Designing a nanobody against a bacterial mitomycin resistance protein

Target: MPVAKPESRRLQDLVSVGPAIEAAFHELGIFEVKALIGQDADRLFKRLCQQRRERIDICCRDVFAAAIAQAEDPELPEEARQWWWWSRRRKANQA

Starting nanobody, numbered sequentially along the chain: QVQLQESGGGLVQPGGSLRLSCAASGTDFEYNAMGWYRQAPGKERELVASITASGFRWYAESVEGRFTISRDNVKNTLYLQMNSLKPEDTAMYYCRDSTLGSWGQGTQVTVSS

Predicted structure:
Amino acid sequence: MPVAKPESRRLQDLVSVGPAIEAAFHELGIFEVKALIGQDADRLFKRLCQQRRERIDICCRDVFAAAIAQAEDPELPEEARQWWWWSRRRKANQA
Amino acid sequence: QVQLQESGGGLVQPGGSLRLSCAASGTDFEYNAMGWYRQAPGKERELVASITASGFRWYAESVEGRFTISRDNVKNTLYLQMNSLKPEDTAMYYCRDSTLGSWGQGTQVTVSS
Repeated sequence: MPVAKPESRRLQDLVSVGPAIEAAFHELGIFEVKALIGQDADRLFKRLCQQRRERIDICCRDVFAAAIAQAEDPELPEEARQWWWWSRRRKANQA
Repeated sequence: QVQLQESGGGLVQPGGSLRLSCAASGTDFEYNAMGWYRQAPGKERELVASITASGFRWYAESVEGRFTISRDNVKNTLYLQMNSLKPEDTAMYYCRDSTLGSWGQGTQVTVSS
């Protein structure tokens, strides 16, 4: 069976993922891009809020969604790498 | 060996519909990100639609609302339903496995009266 190419990206190599988001992933037990594959952005966001015992800006959830999509598709279109693209999708679905 | 075989192309009139299929073999299809690209004569190959293993779908603006990408992980088949076809949709359409970096051979779609 052919296998996927080895993952070479670090978490902060993902667009929209800076040091604060990397720290959030680390708190969730996620230390590498491969670990994002199959994750659910809403579930991760809820876990983070519970672990920190605080309300966190919902844009953090949108960054999680962008990061998961990038982990799952190395050729993800540029616009879907941007957290605000996911923010617009979330708001449109709420309408 | 990964093999991607497209089918379903053809000649249609403006406003018509076609459904493209891409049969995948030699891969763990259900875990891979897949996409449809197209290339018109004299133009660069462009991504039309993509779908991740988890089911997230993306569409180029030029086809959003008219094209639908889907996958059948039991049959290891990727689909592109193309409705309301326009002459500018005329192109060779290619299946791509973005996870493995593999291409199909392409299927021609021609939209003309």

Every structure here is a prediction, and every statement about binding is inferred from those structures rather than measured.

Candidate 1 puts glycine in place of the binder's Asp28 (CDR1), which has no steady contact, and asparagine in place of Ser98 (CDR3), which hydrogen-bonds to target Glu75. How does it compare with the reference, the best design so far and for now the starting one?

Prediction: Predicted affinity is lower. Gly28 stays uninvolved, while Asn98 rests against Glu75 without the hydrogen bond. That loss may outweigh new contacts from binder Ser54 and Arg96.

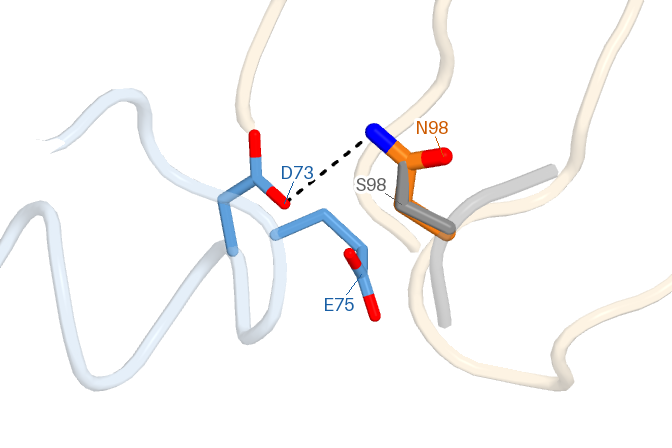
Asparagine replaces Ser98 near target Asp73 and Glu75, with the old side chain gray, the new one orange and the target blue. These views use one predicted model apiece and draw its polar contacts as dashes; some don't hold up in repeat predictions, and the text doesn't count them.

Candidate 2 has isoleucine in place of Thr52 (CDR2) and threonine in place of Ser98, changing residues that hydrogen-bond to target Glu72 and Glu75, respectively. What follows?

Prediction: It comes out far behind, with no reliable binding pose. Isoleucine cannot donate a side-chain hydrogen bond, a plausible cause, though threonine's extra methyl could also interfere.

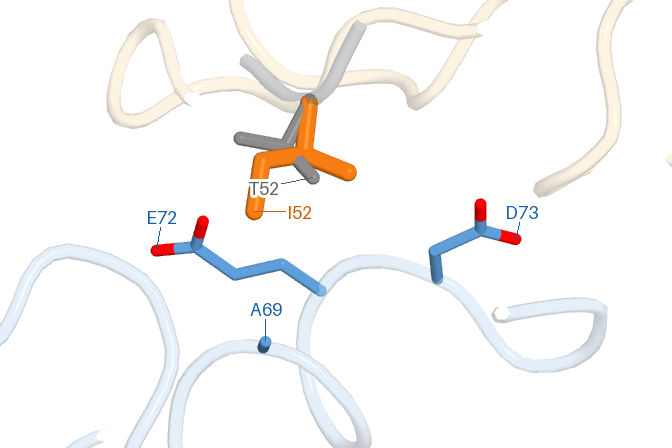
Isoleucine replaces Thr52 near target Ala69, Glu72 and Asp73.

In CDR2, Ala53 grazes target Glu72 and Arg57 has no steady partner. What if candidate 3 puts arginine in place of Ala53 and threonine in place of Arg57?

Prediction: Predicted affinity is higher, and this becomes the reference. Arg53 lies against target Ile37, Thr57 brushes target Arg89, and binder Ser54 adds a backbone hydrogen bond to Glu72. Arginine's long chain may supply useful packing, while removing a positive charge near Arg89 could also help.

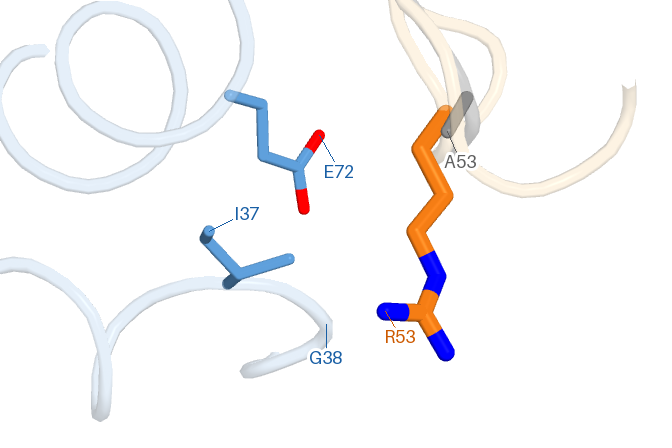
Arginine replaces Ala53 near target Ile37, Gly38 and Glu72.

Candidate 4 uses serine in place of the noncontacting Asp28 and asparagine in place of Leu100 (CDR3), which lies against target Val3 and Ala4. Which way does predicted affinity move?

Prediction: The pair is computed to be favorable and is carried forward. Ser28 finds no steady partner, and Asn100 only skims target Lys5. The contacts do not explain the gain.

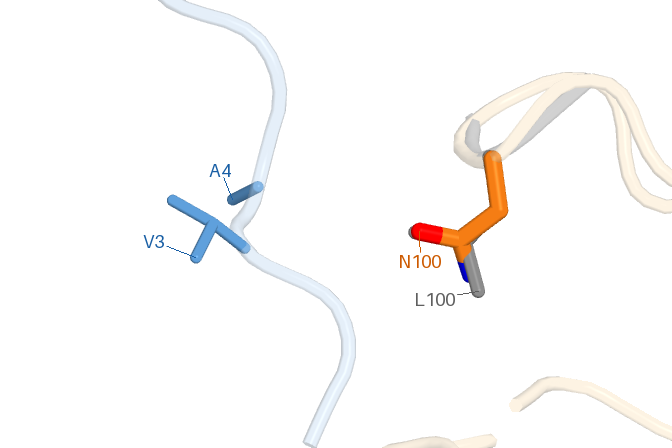
Asparagine replaces Leu100 near target Val3 and Ala4.

Binder Ala33 (CDR1) sits against target Asp73, Ser50 (CDR2) grazes Asp73 and Pro77, and Phe56 (CDR2) nestles among Leu76, Ala80, Trp85, Trp86 and Arg89. How does candidate 5 fare with proline in place of Ala33, tryptophan in place of Ser50 and tyrosine in place of Phe56?

Prediction: Predicted affinity is much lower, and the placement becomes uncertain. Proline could distort the backbone, tryptophan could crowd the interface, or tyrosine could bury a hydroxyl in a largely nonpolar patch.

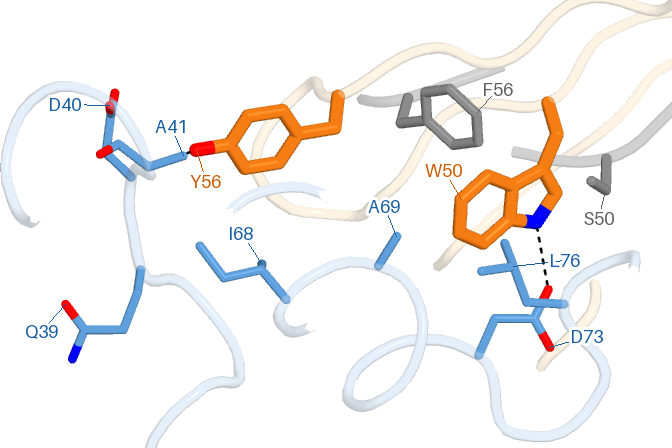
Tyrosine replaces Phe56 and tryptophan replaces Ser50 near target Asp40, Ile68, Ala69, Asp73 and Leu76.

Candidate 6 has asparagine in place of Thr57, which brushes target Arg89, and histidine in place of Trp58 (CDR2). That tryptophan rests on target Pro77, Glu79 and Trp85 and hydrogen-bonds to Glu79. What is the effect?

Prediction: The candidate falls far behind, without a dependable pose. Histidine is the likelier cause, since its smaller, more polar ring would cover less of this surface.

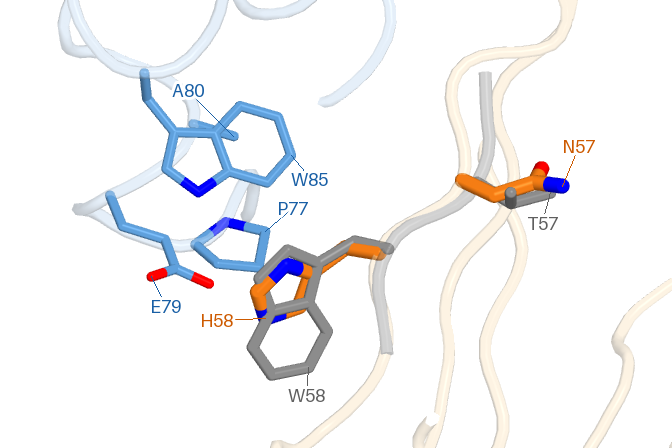
Histidine replaces Trp58 and asparagine replaces Thr57, overlaid on the reference pose near target Pro77, Glu79 and Trp85.

In CDR3, Arg96 forms a salt bridge with target Glu75, and Thr99 lightly touches Lys5 and Glu72. What happens in candidate 7, with tryptophan in place of Arg96 and valine in place of Thr99?

Prediction: These replacements are computed to be strongly unfavorable, and no convincing complex emerges. Losing the charge that pairs with Glu75 probably matters more than losing threonine's hydroxyl.

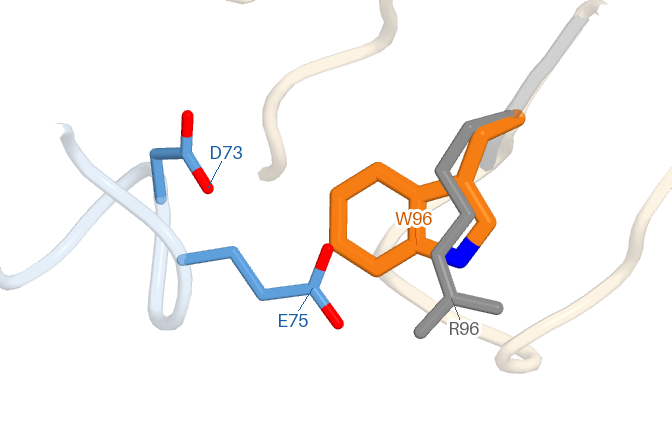
Tryptophan replaces Arg96, overlaid on the reference pose near target Asp73 and Glu75.

Candidate 8 puts histidine in place of Ala33, tyrosine in place of Thr52 and arginine in place of Ser98. The old residues meet target Asp73, Glu72 and Glu75, respectively. How do the larger side chains compare?

Prediction: Predicted affinity drops sharply, with no trustworthy pose. Rings at the compact positions 33 and 52 may crowd the target. Arginine's own effect cannot be separated from theirs.

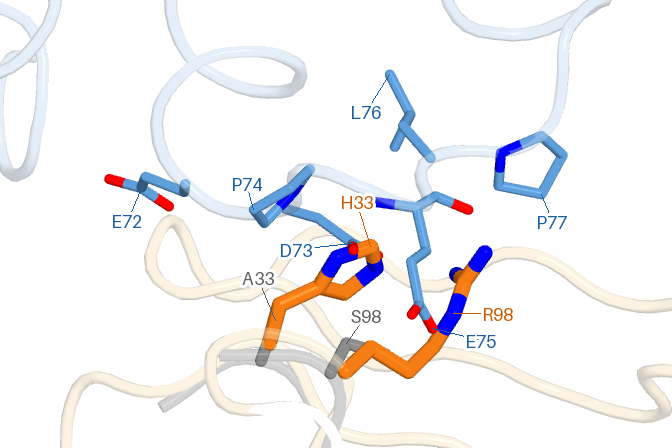
Arginine replaces Ser98 and histidine replaces Ala33, overlaid on the reference pose along target Glu72 to Pro77.

Binder Thr52 and Ser54 (CDR2) both hydrogen-bond to target Glu72, which Thr99 grazes. Where does candidate 9 land with proline in place of Thr52, tyrosine in place of Ser54 and valine in place of Thr99?

Prediction: It lands far behind, its position on the target unresolved. Removing the short hydroxyl side chains probably dismantles the grip on Glu72, and proline may also reshape the loop.

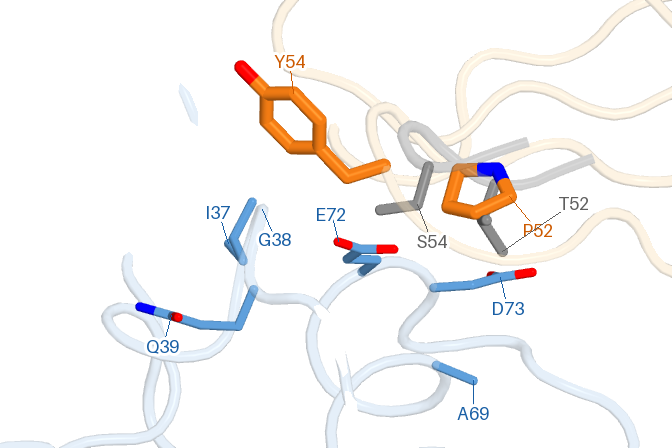
Tyrosine replaces Ser54 and proline replaces Thr52 near target Ile37, Gln39, Ala69 and Glu72.

Candidate 10 has isoleucine in place of Gly26 (CDR1), glutamate in place of Thr57 and lysine in place of Ser98. The glycine skims target Pro2, the threonine brushes Arg89, and the serine hydrogen-bonds to Glu75. What is the result?

Prediction: It comes out ahead and becomes the reference. Ile26 has no steady contact, and Glu57 still only brushes Arg89. Lys98 lies along target Asp73 and Glu75, forming a salt bridge with the former and a hydrogen bond to the latter's backbone. A flexible positive side chain on this acidic loop is the likeliest explanation, though it was not tested alone.

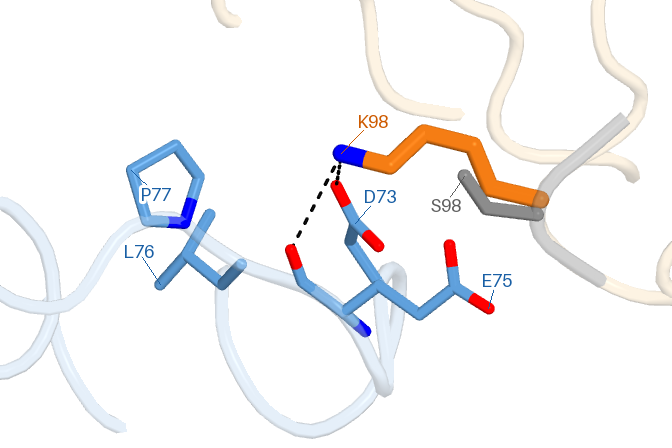
Lysine replaces Ser98 near target Asp73, Glu75, Leu76 and Pro77.

Binder Ser50 grazes target Asp73, Ser54 hydrogen-bonds to Glu72, and Arg96 pairs with Glu75. What does candidate 11 do with alanine in place of Ser50, asparagine in place of Ser54 and isoleucine in place of Arg96?

Prediction: Predicted affinity is far lower, and no credible pose remains. Isoleucine cannot keep the salt bridge, and asparagine may not reproduce serine's geometry at Glu72.

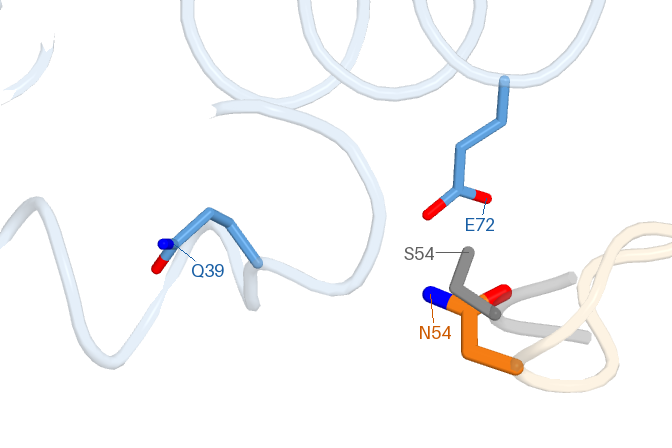
Asparagine replaces Ser54, overlaid on the reference pose near target Gln39 and Glu72.

Candidate 12 uses alanine in place of Ser50, tyrosine in place of Asn100 and alanine in place of Ser102 (CDR3). Ser50 grazes target Asp73, Asn100 skims Pro2 and Ala4, and Ser102 has no steady partner. How does it compare?

Prediction: The set is computed to be very unfavorable, leaving the pose in doubt. Such light contacts do not explain so large a loss. Ala50, shared with candidate 11, is one suspect.

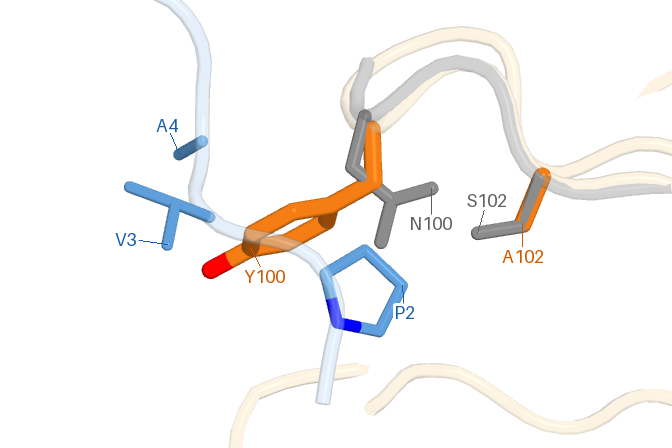
Tyrosine replaces Asn100 and alanine replaces Ser102, overlaid on the reference pose near target Pro2, Val3 and Ala4.

Binder Thr52 hydrogen-bonds to target Glu72, and Trp58 to Glu79. What happens when candidate 13 puts leucine in place of Thr52 and phenylalanine in place of Trp58?

Prediction: It comes out well behind, by a large margin. Leu52 touches target Ala69, Glu72 and Asp73, and Phe58 keeps tryptophan's packing partners, but both hydrogen bonds vanish. Binder Phe56 also loses Leu76 and Ala80, and Lys98 loses its bond to the Glu75 backbone. Nonpolar contact apparently cannot substitute for the polar anchors.

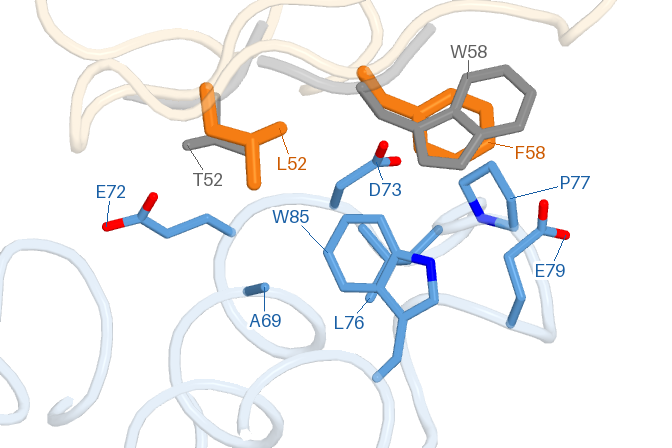
Phenylalanine replaces Trp58 and leucine replaces Thr52 near target Ala69, Glu72, Pro77, Glu79 and Trp85.

Candidate 14 has lysine in place of Ser54, tyrosine in place of Phe56 and leucine in place of Trp58. The serine bonds to target Glu72, and both old rings lean on the patch around Trp85. What follows?

Prediction: Predicted affinity is much lower, with no settled pose. Leucine lacks tryptophan's broad face and hydrogen-bond donor, but any of the replacements could contribute.

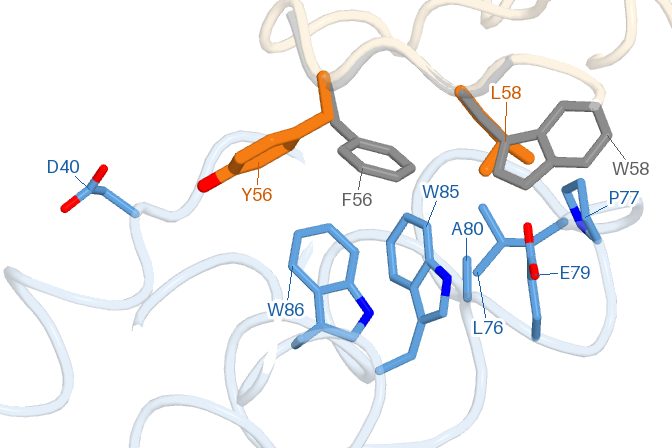
Tyrosine replaces Phe56 and leucine replaces Trp58, overlaid on the reference pose near target Leu76, Pro77, Glu79, Trp85 and Trp86.

Binder Arg53 rests on target Ile37 and Gly38, while Glu57 brushes Arg89. How does candidate 15 fare with glycine in place of Arg53 and aspartate in place of Glu57?

Prediction: It comes out behind. Asp57 gains a salt bridge and a backbone hydrogen bond with Arg89, but Gly53 loses steady contact and binder Ser54 loses its backbone bond to Glu72. Arg53 may therefore both pack and steady the loop, outweighing the new charge pair.

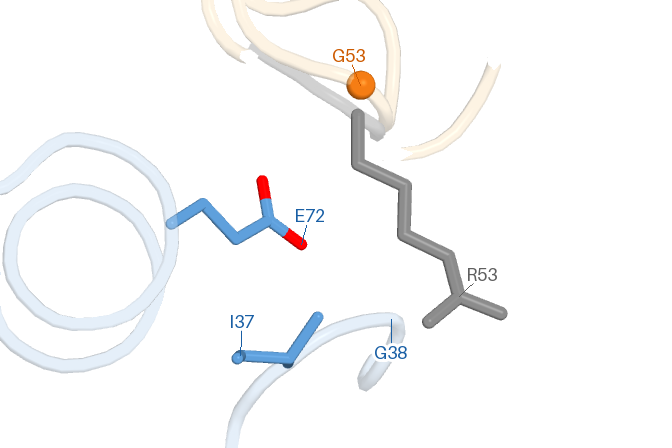
Glycine replaces Arg53 near target Ile37, Gly38 and Glu72.

Candidate 16 puts proline in place of Ala33, which sits against target Asp73, and serine in place of Lys98, which engages Asp73 and Glu75. What is the effect?

Prediction: The pair is computed to be strongly unfavorable, with no reliable placement. Serine gives up the salt bridge, but earlier references docked with Ser98, so proline is the stronger suspect.

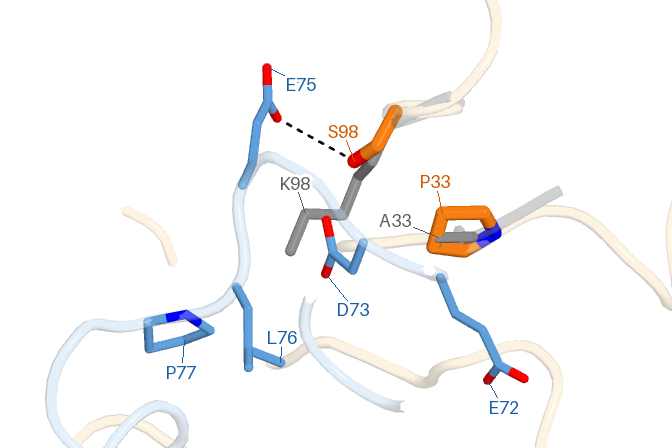
Serine replaces Lys98 and proline replaces Ala33 near target Glu72, Asp73 and Glu75.

The best design is candidate 10, which also carries the replacements from candidates 3 and 4. It has a confidently modelled interface and far higher predicted affinity than the start.

Final nanobody: QVQLQESGGGLVQPGGSLRLSCAASITSFEYNAMGWYRQAPGKERELVASITRSGFEWYAESVEGRFTISRDNVKNTLYLQMNSLKPEDTAMYYCRDKTNGSWGQGTQVTVSS

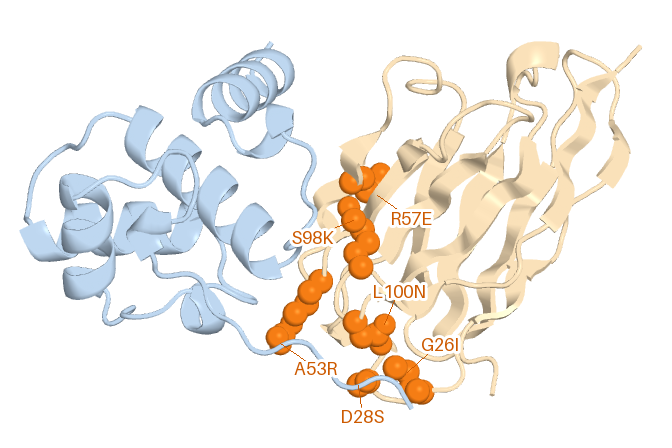
The final complex shows the target in pale blue, the binder in pale orange and the side chains changed from the start as orange spheres.

The predictions favor a binder that answers the target's acidic Glu72, Asp73 and Glu75 with well-placed donors and positive charges. On the binder, that means short hydroxyl side chains at 52 and 54, arginine at 96 and lysine at 98, supported by framework Tyr37 hydrogen-bonding to Glu75. Binder Phe56 and Trp58 cover the patch around target Trp85, with the tryptophan also bonding to Glu79, while framework Leu47 rests on Pro77 and Arg53 reaches Ile37 and Gly38.

Binder positions 26, 28, 57 and 100 accept some change. The predictions argue against proline or bulk at 33, replacing Ser50, altering the aromatic pair, and trading polar anchors for nonpolar side chains. Because replacements always came in groups, each single-position preference remains an inference.